Minibinder design against the bacterial transglycosylase RlpA

The site on RlpA, a bacterial endolytic peptidoglycan transglycosylase, posed a problem of mixed chemistry. Aromatic rings and a proline lay among arginines and aspartates, much of this on loops with backbone groups available for hydrogen bonding. A binder had to cover the nonpolar patches while accommodating the polar groups beside them.

Target sequence: MSFLVACAAPNNQTDSAVEVTRTIYGAASWYGPKFQGQRTASGERFDKEKLTAAHPTLPFDTLVRVTNESNGKSVIVRINDRGPFAGKRIIDLSQRAAHIIGIMQSGVGPVKLDVLRETAI

Starting binder, an 81-residue helical miniprotein: MSLEEKVEALKKKVEALKEAIEEEAEENADSDDAEQYKRELKKFDNPEEVLEIAEKIAEKLSQLEGDQELYEAFQKWAAEQ

Here is the predicted structure of the unmutated complex.
Amino acid sequence: MSFLVACAAPNNQTDSAVEVTRTIYGAASWYGPKFQGQRTASGERFDKEKLTAAHPTLPFDTLVRVTNESNGKSVIVRINDRGPFAGKRIIDLSQRAAHIIGIMQSGVGPVKLDVLRETAI
Amino acid sequence: MSLEEKVEALKKKVEALKEAIEEEAEENADSDDAEQYKRELKKFDNPEEVLEIAEKIAEKLSQLEGDQELYEAFQKWAAEQ
């Protein structure tokens, strides 16, 4: 367990020298079962068991920490698809990512997105 | 909404996606991501790629927004292309 930084530190922790370049708030949803095996906008096949997500414009392979504002749970996903395309949703998660942050049963939840850029290695 | 109105709404969403990517590409023109955005934007010049983009949008709106009629309208329109 690395040391916890004293007061005045950002709420982000660095265990691999990552930088938060952008923070976005909104709603998250998750992919339904019929998308399994379909080609995403990046060309990668969607796999509900991988930690991936869709975002309208973030570059593919961007890492995003998604925090469920209702329960504080978070997960890091990799952008590999485009969307959402309507409403107030800002990200569509894989089933595994949605399970980790606890929005499977609700289908939707309020989230914070921290866009990450790795600065080491 | 009629079939034609639903297809027009779908085409507008395809154009909105293209425009959002164009804006992001301009904001990141000097980044390592610029080539990725250029490749994404080139897909909009290919009618087969545009149909695939439209289909994906319609599928997601059907599943995530409940707009099954939009997806059905897309399928009818696409069969005529």
């Amino acid at each position: 367990m690395s040391f916890l930084v004293a007061c005045a530190a950002p709420n982000n922790q660095t265990d691999s020298a990552v930088e938060v370049t952008r923070t976005i708030y909104g709603a998250a949803s998750w992919y339904g079962p019929k998308f399994q095996g379909q080609r995403t906008a990046s060309g990668e096949r969607f796999d509900k068991e991988k930690l991936t997500a869709a975002h309208p414009t973030l570059p593919f392979d961007t890492l995003v920490r998604v925090t469920n504002e209702s329960n504080g749970k978070s997960v890091i996903v990799r952008i590999n698809d485009r969307g959402p395309f309507a409403g107030k949703r800002i990200i569509d998660l894989s089933q595994r990512a949605a399970h980790i942050i606890g929005i499977m049963q609700s289908g939707v939840g309020p989230v914070k997105l921290d866009v990450l850029r790795e600065t080491a290695i | 909404m009629s079939l034609e109105e639903k297809v027009e709404a779908l085409k507008k969403k395809v154009e909105a996606l293209k425009e959002a990517i164009e804006e992001e590409a301009e904001e990141n023109a000097d980044s390592d991501d610029a080539e990725q955005y250029k490749r994404e934007l080139k897909k909009f010049d290919n009618p087969e790629e545009v149909l695939e983009i439209a289909e994906k949008i319609a599928e997601k709106l059907s599943q995530l927004e409940g707009d099954q009629e939009l997806y059905e309208a897309f399928q009818k329109w696409a069969a005529e292309q």

All structures and effects here were computed, with each outcome drawn from a comparison of predicted interfaces rather than a measurement. Each mutant carried one swap and was compared with the working design, meaning the best binder up to that point.

Mutant 1. With Q36N, in the binder's second helix, predicted binding suffered. Gln36 had rested against the target's Pro59 and Phe60 and formed a hydrogen bond with the Phe60 backbone, whereas Asn36 made no consistent contact. Asparagine offers the same amide on a side chain one methylene shorter, so the loss was probably a matter of reach. The starting binder remained the working design.

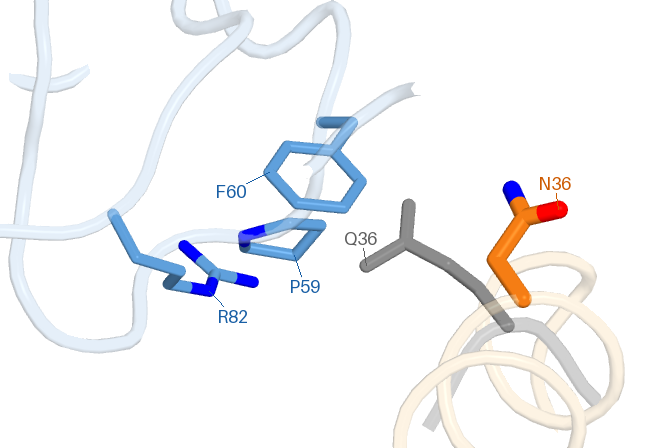
Q36N beside the target's Pro59, Phe60 and Arg82, with the old side chain in gray, the new one in orange and target residues in blue. Here and below, any dashes link polar atoms that lie close in one sampled model; the text goes by what most predictions agree on, which may be fewer bonds.

Mutant 2. Judged against the working design, I57F in the third helix greatly diminished predicted binding. Ile57 had sat against the ring of the target's Phe85. With phenylalanine in its place, the binder could not be positioned reliably on the target, so there were no new contacts to examine. Both residues are hydrophobic, which suggested a problem of shape: a broad, rigid ring may not fit where a compact branched chain did. Ile57 was kept.

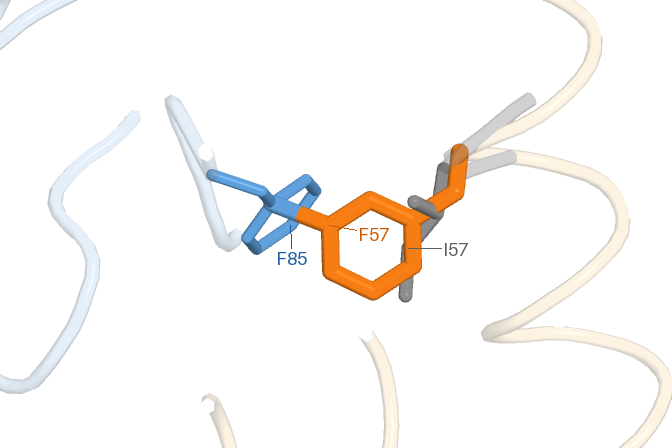
I57F and the target's Phe85.

Mutant 3. After K43R, in the second helix, the binder showed a gain in predicted affinity. Lys43 had donated a hydrogen bond to the backbone of the target's Ala41, while Arg43 only grazed that residue. The swap preserved a long, positively charged side chain and spread its charge over a guanidinium group, but the contacts did not account for the gain. K43R was carried into the working design.

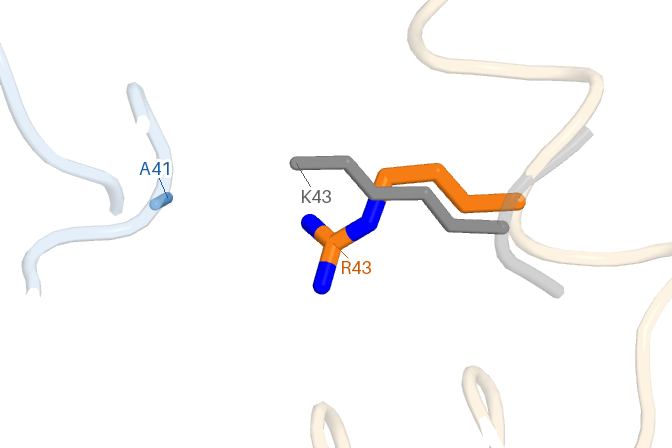
K43R next to the target's Ala41.

Mutant 4. With E65D, in the third helix, the modelled binder held the target about as firmly as before. Glu65 had formed a salt bridge with the target's Arg89, and Asp65 did the same. Arginine is long and flexible, and could presumably meet a carboxylate on either length of side chain. With no clear advantage to the swap, the working design kept Glu65.

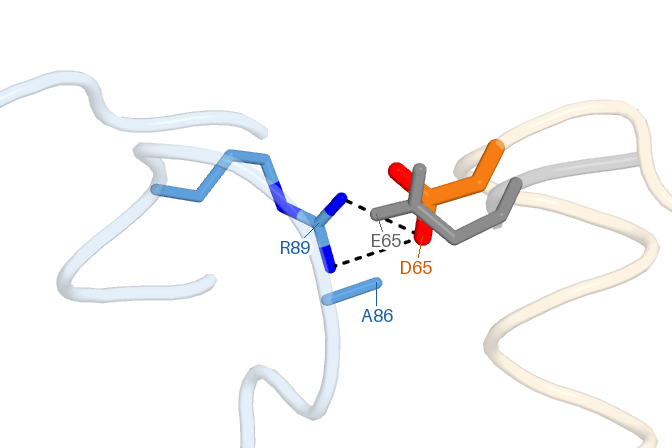
E65D with the target's Ala86 and Arg89.

Mutant 5. Q36I was expected to weaken the complex severely. Gln36 had combined nonpolar contact with the target's Pro59 and Phe60 and a hydrogen bond to the Phe60 backbone; the isoleucine mutant gave no dependable model of the complex. Isoleucine might seem suited to a proline and an aromatic ring, but its side chain is shorter and cannot form hydrogen bonds. Together with the asparagine result, this suggested that the position needed both glutamine's length and its polar tip. Gln36 stayed.

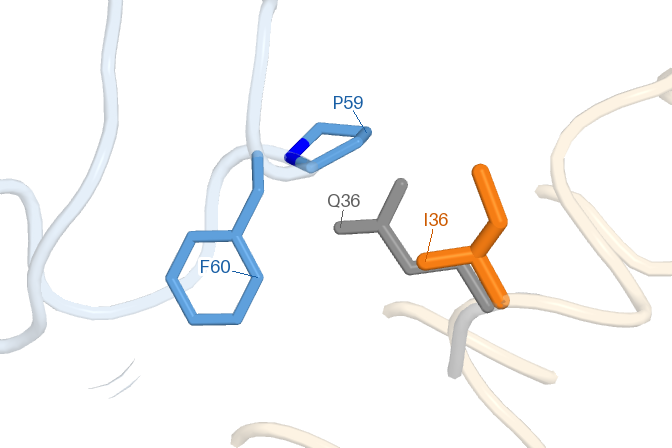
Q36I laid onto the earlier design's pose, near the target's Pro59 and Phe60.

Mutant 6. For predicted binding, L61R in the third helix was very harmful. Leu61 had lain against the target's Phe85 and Ala86, and Arg61 kept only the alanine contact. The binder's Lys13 also lost a hydrogen bond to the Phe85 backbone. Elsewhere, the binder's Glu40 gained close contact with the target's Arg82, and its Arg43 and Glu59 gained hydrogen bonds to the target's Ala41 backbone and Gln38, respectively. These did not compensate, probably because a charge on a nonpolar patch had loosened the fit around Phe85. Leu61 was retained.

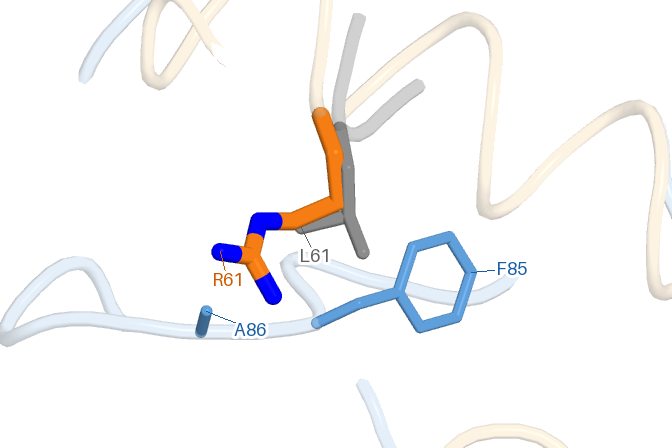
L61R at the target's Phe85 and Ala86.

Mutant 7. With I21W, in the first helix, predicted binding suffered badly. Ile21 had made only glancing contact with the target's Pro56, Thr57 and Arg82, and the tryptophan mutant had no well-defined placement on the target. Light contact evidently did not guarantee spare room. The large indole may have crowded the target's loops or disturbed the binder's own helices, though the model could not settle which. The swap was dropped.

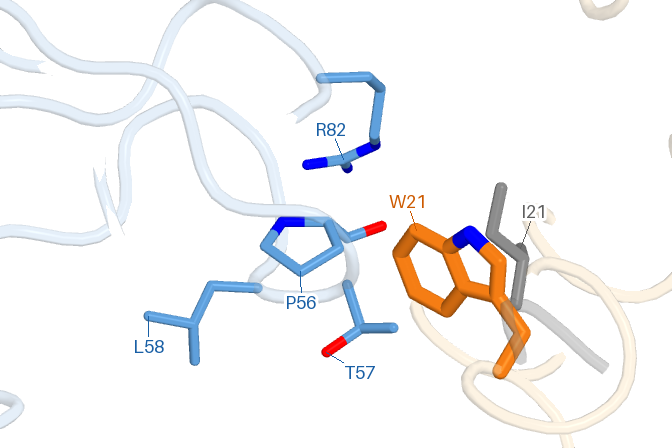
I21W among the target's Pro56, Thr57, Leu58 and Arg82.

Mutant 8. Compared with the working design, E40W in the second helix conferred much poorer predicted binding. Glu40 had served two purposes, lying against the target's Phe60 and forming a salt bridge with its Arg82. The tryptophan mutant yielded no trustworthy arrangement of the two proteins. An indole can in principle stack with either neighbour, but here the lost negative charge, the added bulk or both likely outweighed that possibility. Glu40 stayed.

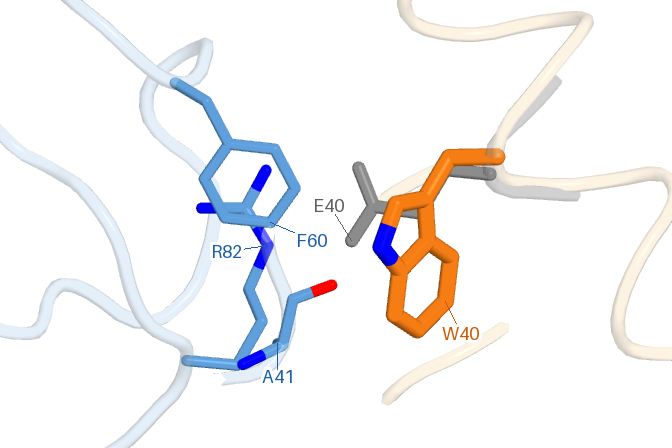
E40W superimposed on the earlier design's pose, with the target's Ala41, Phe60 and Arg82.

Mutant 9. After R43Y, the binder showed a large loss in predicted affinity. Arg43 had merely brushed the target's Ala41, yet with tyrosine there the binder's position became uncertain. So faint a contact could hardly explain the result. Lysine and arginine had both supported a modelled complex, so the position may have needed a flexible, positively charged chain more than any particular contact. The working design kept Arg43.

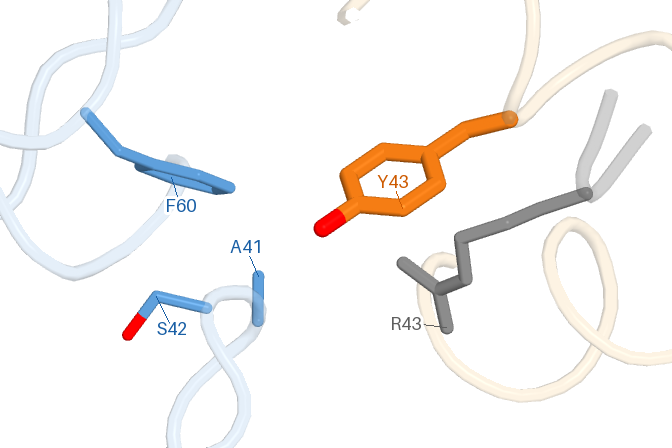
R43Y near the target's Ala41, Ser42 and Phe60.

Mutant 10. With K60N, in the third helix, the binder was predicted to hold the target far less firmly. Lys60 had run alongside the target's Tyr31, Phe35 and Phe85, formed hydrogen bonds with Tyr31 and the Arg82 backbone, and made a salt bridge with Asp81. Asn60 instead formed hydrogen bonds with the target's Arg89 and Asp92. The binder also lost the hydrogen bonds from its Lys13 to the target's Phe85 backbone and from its Lys56 to the target's Gln38. Lysine seemed well matched to this spot, offering methylenes to the rings and a charged tip to the polar groups. A short, neutral amide could not reproduce that combination, and Lys60 was kept.

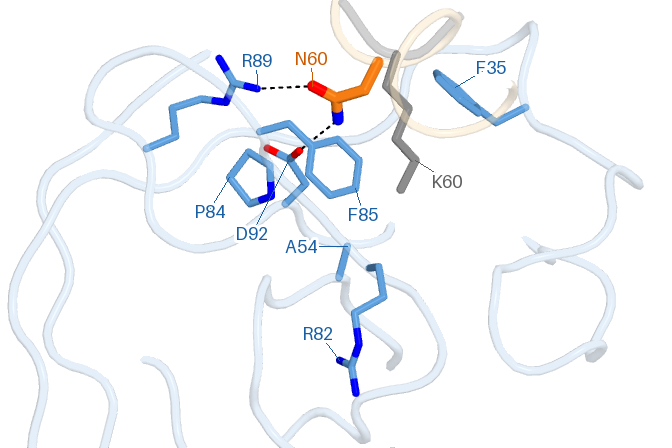
K60N with the target's Phe35, Arg82, Phe85, Arg89 and Asp92.

Mutant 11. E24K, in the first helix, was expected to strengthen the complex. Glu24 had formed a salt bridge with the target's Arg22 in the starting model, but in the working design it only leaned on the target's Thr57. Lys24 kept the Thr57 contact and brought a positive charge close to Arg22, while the binder's Leu17 lost contact with the target's Phe85. Neither change would normally help, so the contacts left the gain unexplained. E24K joined K43R in the working design.

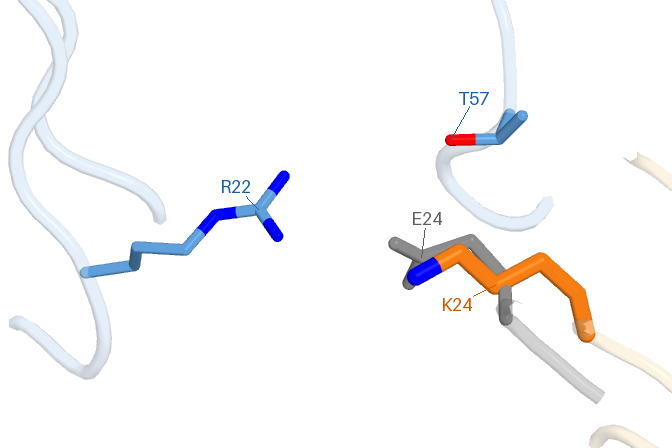
E24K beside the target's Arg22 and Thr57.

Mutant 12. E65D, now made on the E24K/K43R binder, was beneficial for predicted binding. Glu65 had touched the target's Ala86 and formed a salt bridge with its Arg89; Asp65 kept only the salt bridge. A shorter side chain has less freedom to lose on pairing, but that alone would not explain why the same swap had been neutral earlier. Its value apparently depended on the background, which differed only by E24K. The working design became E24K/K43R/E65D.

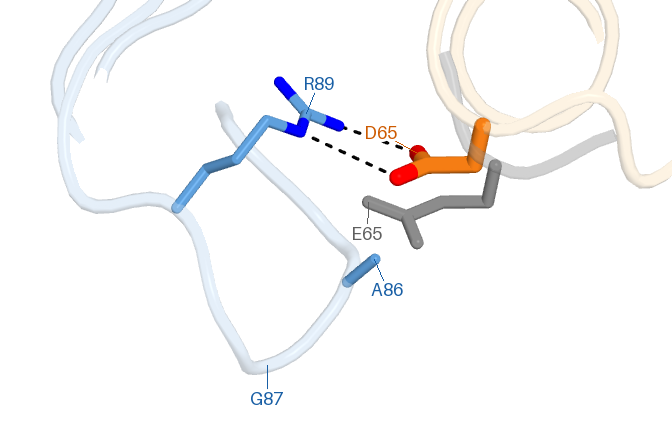
E65D with the target's Ala86, Gly87 and Arg89.

Mutant 13. With K24L, predicted binding fell sharply. Leu24 still rested on the target's Thr57, as Lys24 had, and no longer placed a like charge near its Arg22. The binder's Asp65 gained contact with the target's Ala86, while its Ile21 lost contact with the target's Arg82. Touching Thr57 was therefore not enough, and removing the apparent repulsion brought no net benefit. A long, polar side chain may have suited this partly polar spot better than a branched hydrocarbon. Lys24 stayed.

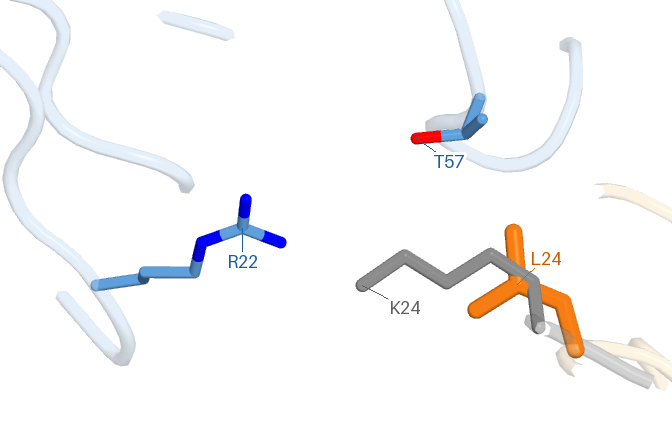
K24L near the target's Arg22 and Thr57.

Mutant 14. Judged against the working design, K56L in the third helix greatly reduced predicted binding. Lys56 had formed hydrogen bonds with the target's Gln38 and the backbone of its Arg39. The leucine mutant could not be placed on the target with any certainty. Leucine has neither lysine's reach nor a donor group, so it probably left those polar partners unsatisfied. The swap was not kept.

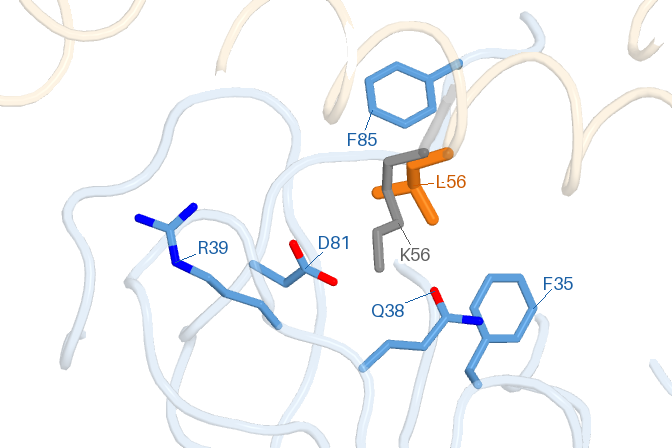
K56L laid onto the earlier design's pose, with the target's Phe35, Gln38, Arg39, Asp81 and Phe85.

Mutant 15. After L64M, in the third helix, predicted affinity was about level with that of the working design. Leu64 had sat against the target's Asp92, and Met64 kept that contact while also reaching the target's Trp30 and Phe35. Methionine's thioether often pairs well with aromatic rings, but the cost of ordering a more flexible side chain may have offset the wider contact. The working design retained Leu64.

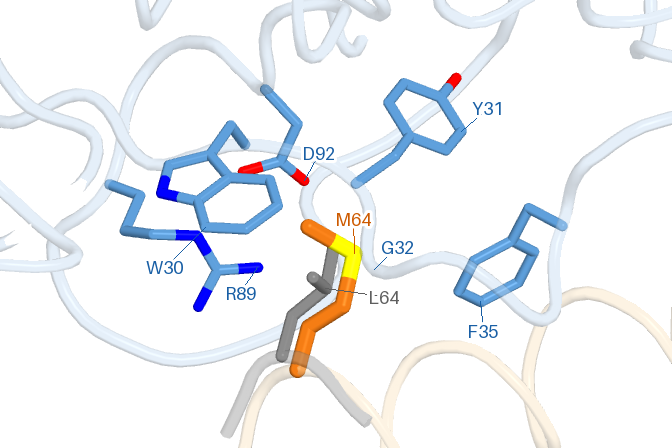
L64M with the target's Trp30, Phe35 and Asp92.

Mutant 16. With K13F, in the first helix, the modelled binder held the target much less firmly. Lys13 had donated a hydrogen bond to the backbone of the target's Phe85, whereas Phe13 lay against the target's Phe85 and Ala86. The new nonpolar contact was apparently a poor trade for a donor directed at the loop backbone. Lys13 was kept.

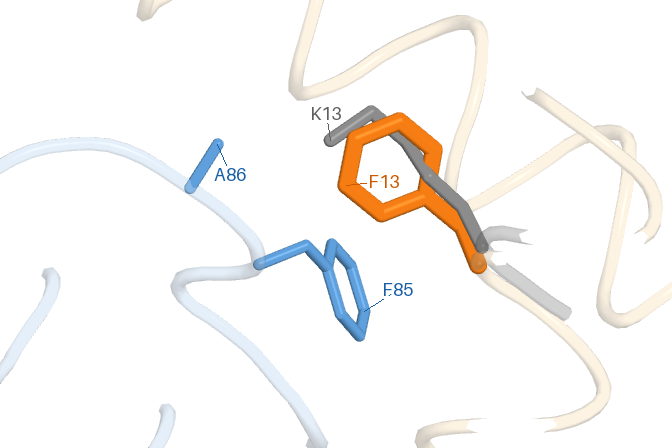
K13F at the target's Phe85 and Ala86.

Mutant 17. K24G was expected to weaken the complex substantially. Lys24 had lain against the target's Thr57 and near its Arg22, while Gly24 had no lasting contact with the target. The binder's Leu17 and Ile21 both lost contact with the target's Arg82, and Ile21 also came away from Thr57. Glycine removes the side chain and tends to destabilize helices, which may have loosened this face of the first helix. As with leucine, the loss coincided with Ile21 leaving Arg82, hinting that position 24 helped to seat its neighbours. Lys24 stayed.

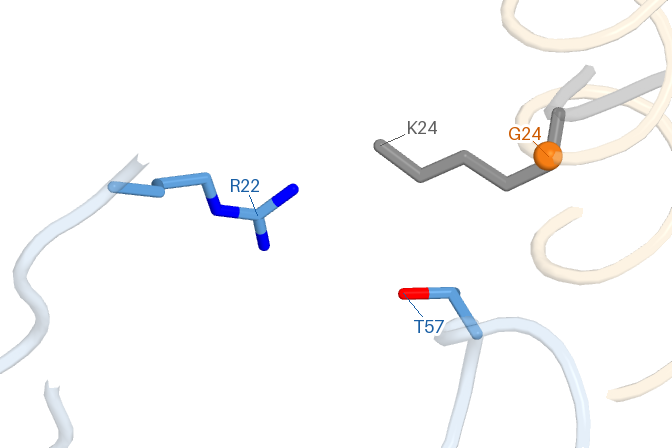
K24G and the target's Arg22 and Thr57.

The best design overall was E24K/K43R/E65D. Its predicted binding was far better than that of the starting binder, and its interface was modelled with confidence.

Final sequence: MSLEEKVEALKKKVEALKEAIEEKAEENADSDDAEQYKRELKRFDNPEEVLEIAEKIAEKLSQLDGDQELYEAFQKWAAEQ

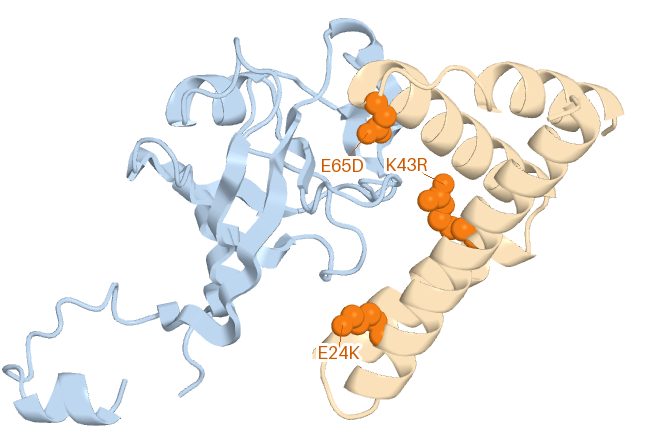
The whole final complex, with the target in pale blue, the binder in pale orange and the side chains that differ from the start as orange spheres.

For this target, the predictions favored a long, positively charged side chain at binder position 60, where lysine lay among the target's Tyr31, Phe35 and Phe85 and paired with its Asp81. They also favored lysine donors at binder positions 13 and 56, directed at the target's Phe85 backbone and at its Gln38 and Arg39 backbone, respectively. The Phe85 ring was best served by the binder's aliphatic Ile57 and Leu61. At the target's Pro59 and Phe60, the binder's Gln36 supplied reach and a hydrogen bond, while its Glu40 paired with the target's Arg82 and its Ile21 fitted against Thr57 and Arg82.

Facing the target's Arg89, binder position 65 worked with either acid, with aspartate preferred in the final background. Position 64 accepted leucine or methionine. Lysine at 24 and arginine at 43 were favored even though, in the final model, they lay near the target's Arg22 and Arg39, so nearby like charges were not in themselves a reason to reject a residue. The predictions argued against aromatic swaps at binder positions 13, 21, 40, 43 and 57, arginine at 61, and shorter or nonpolar replacements for the long polar side chains at 24, 36, 56 and 60.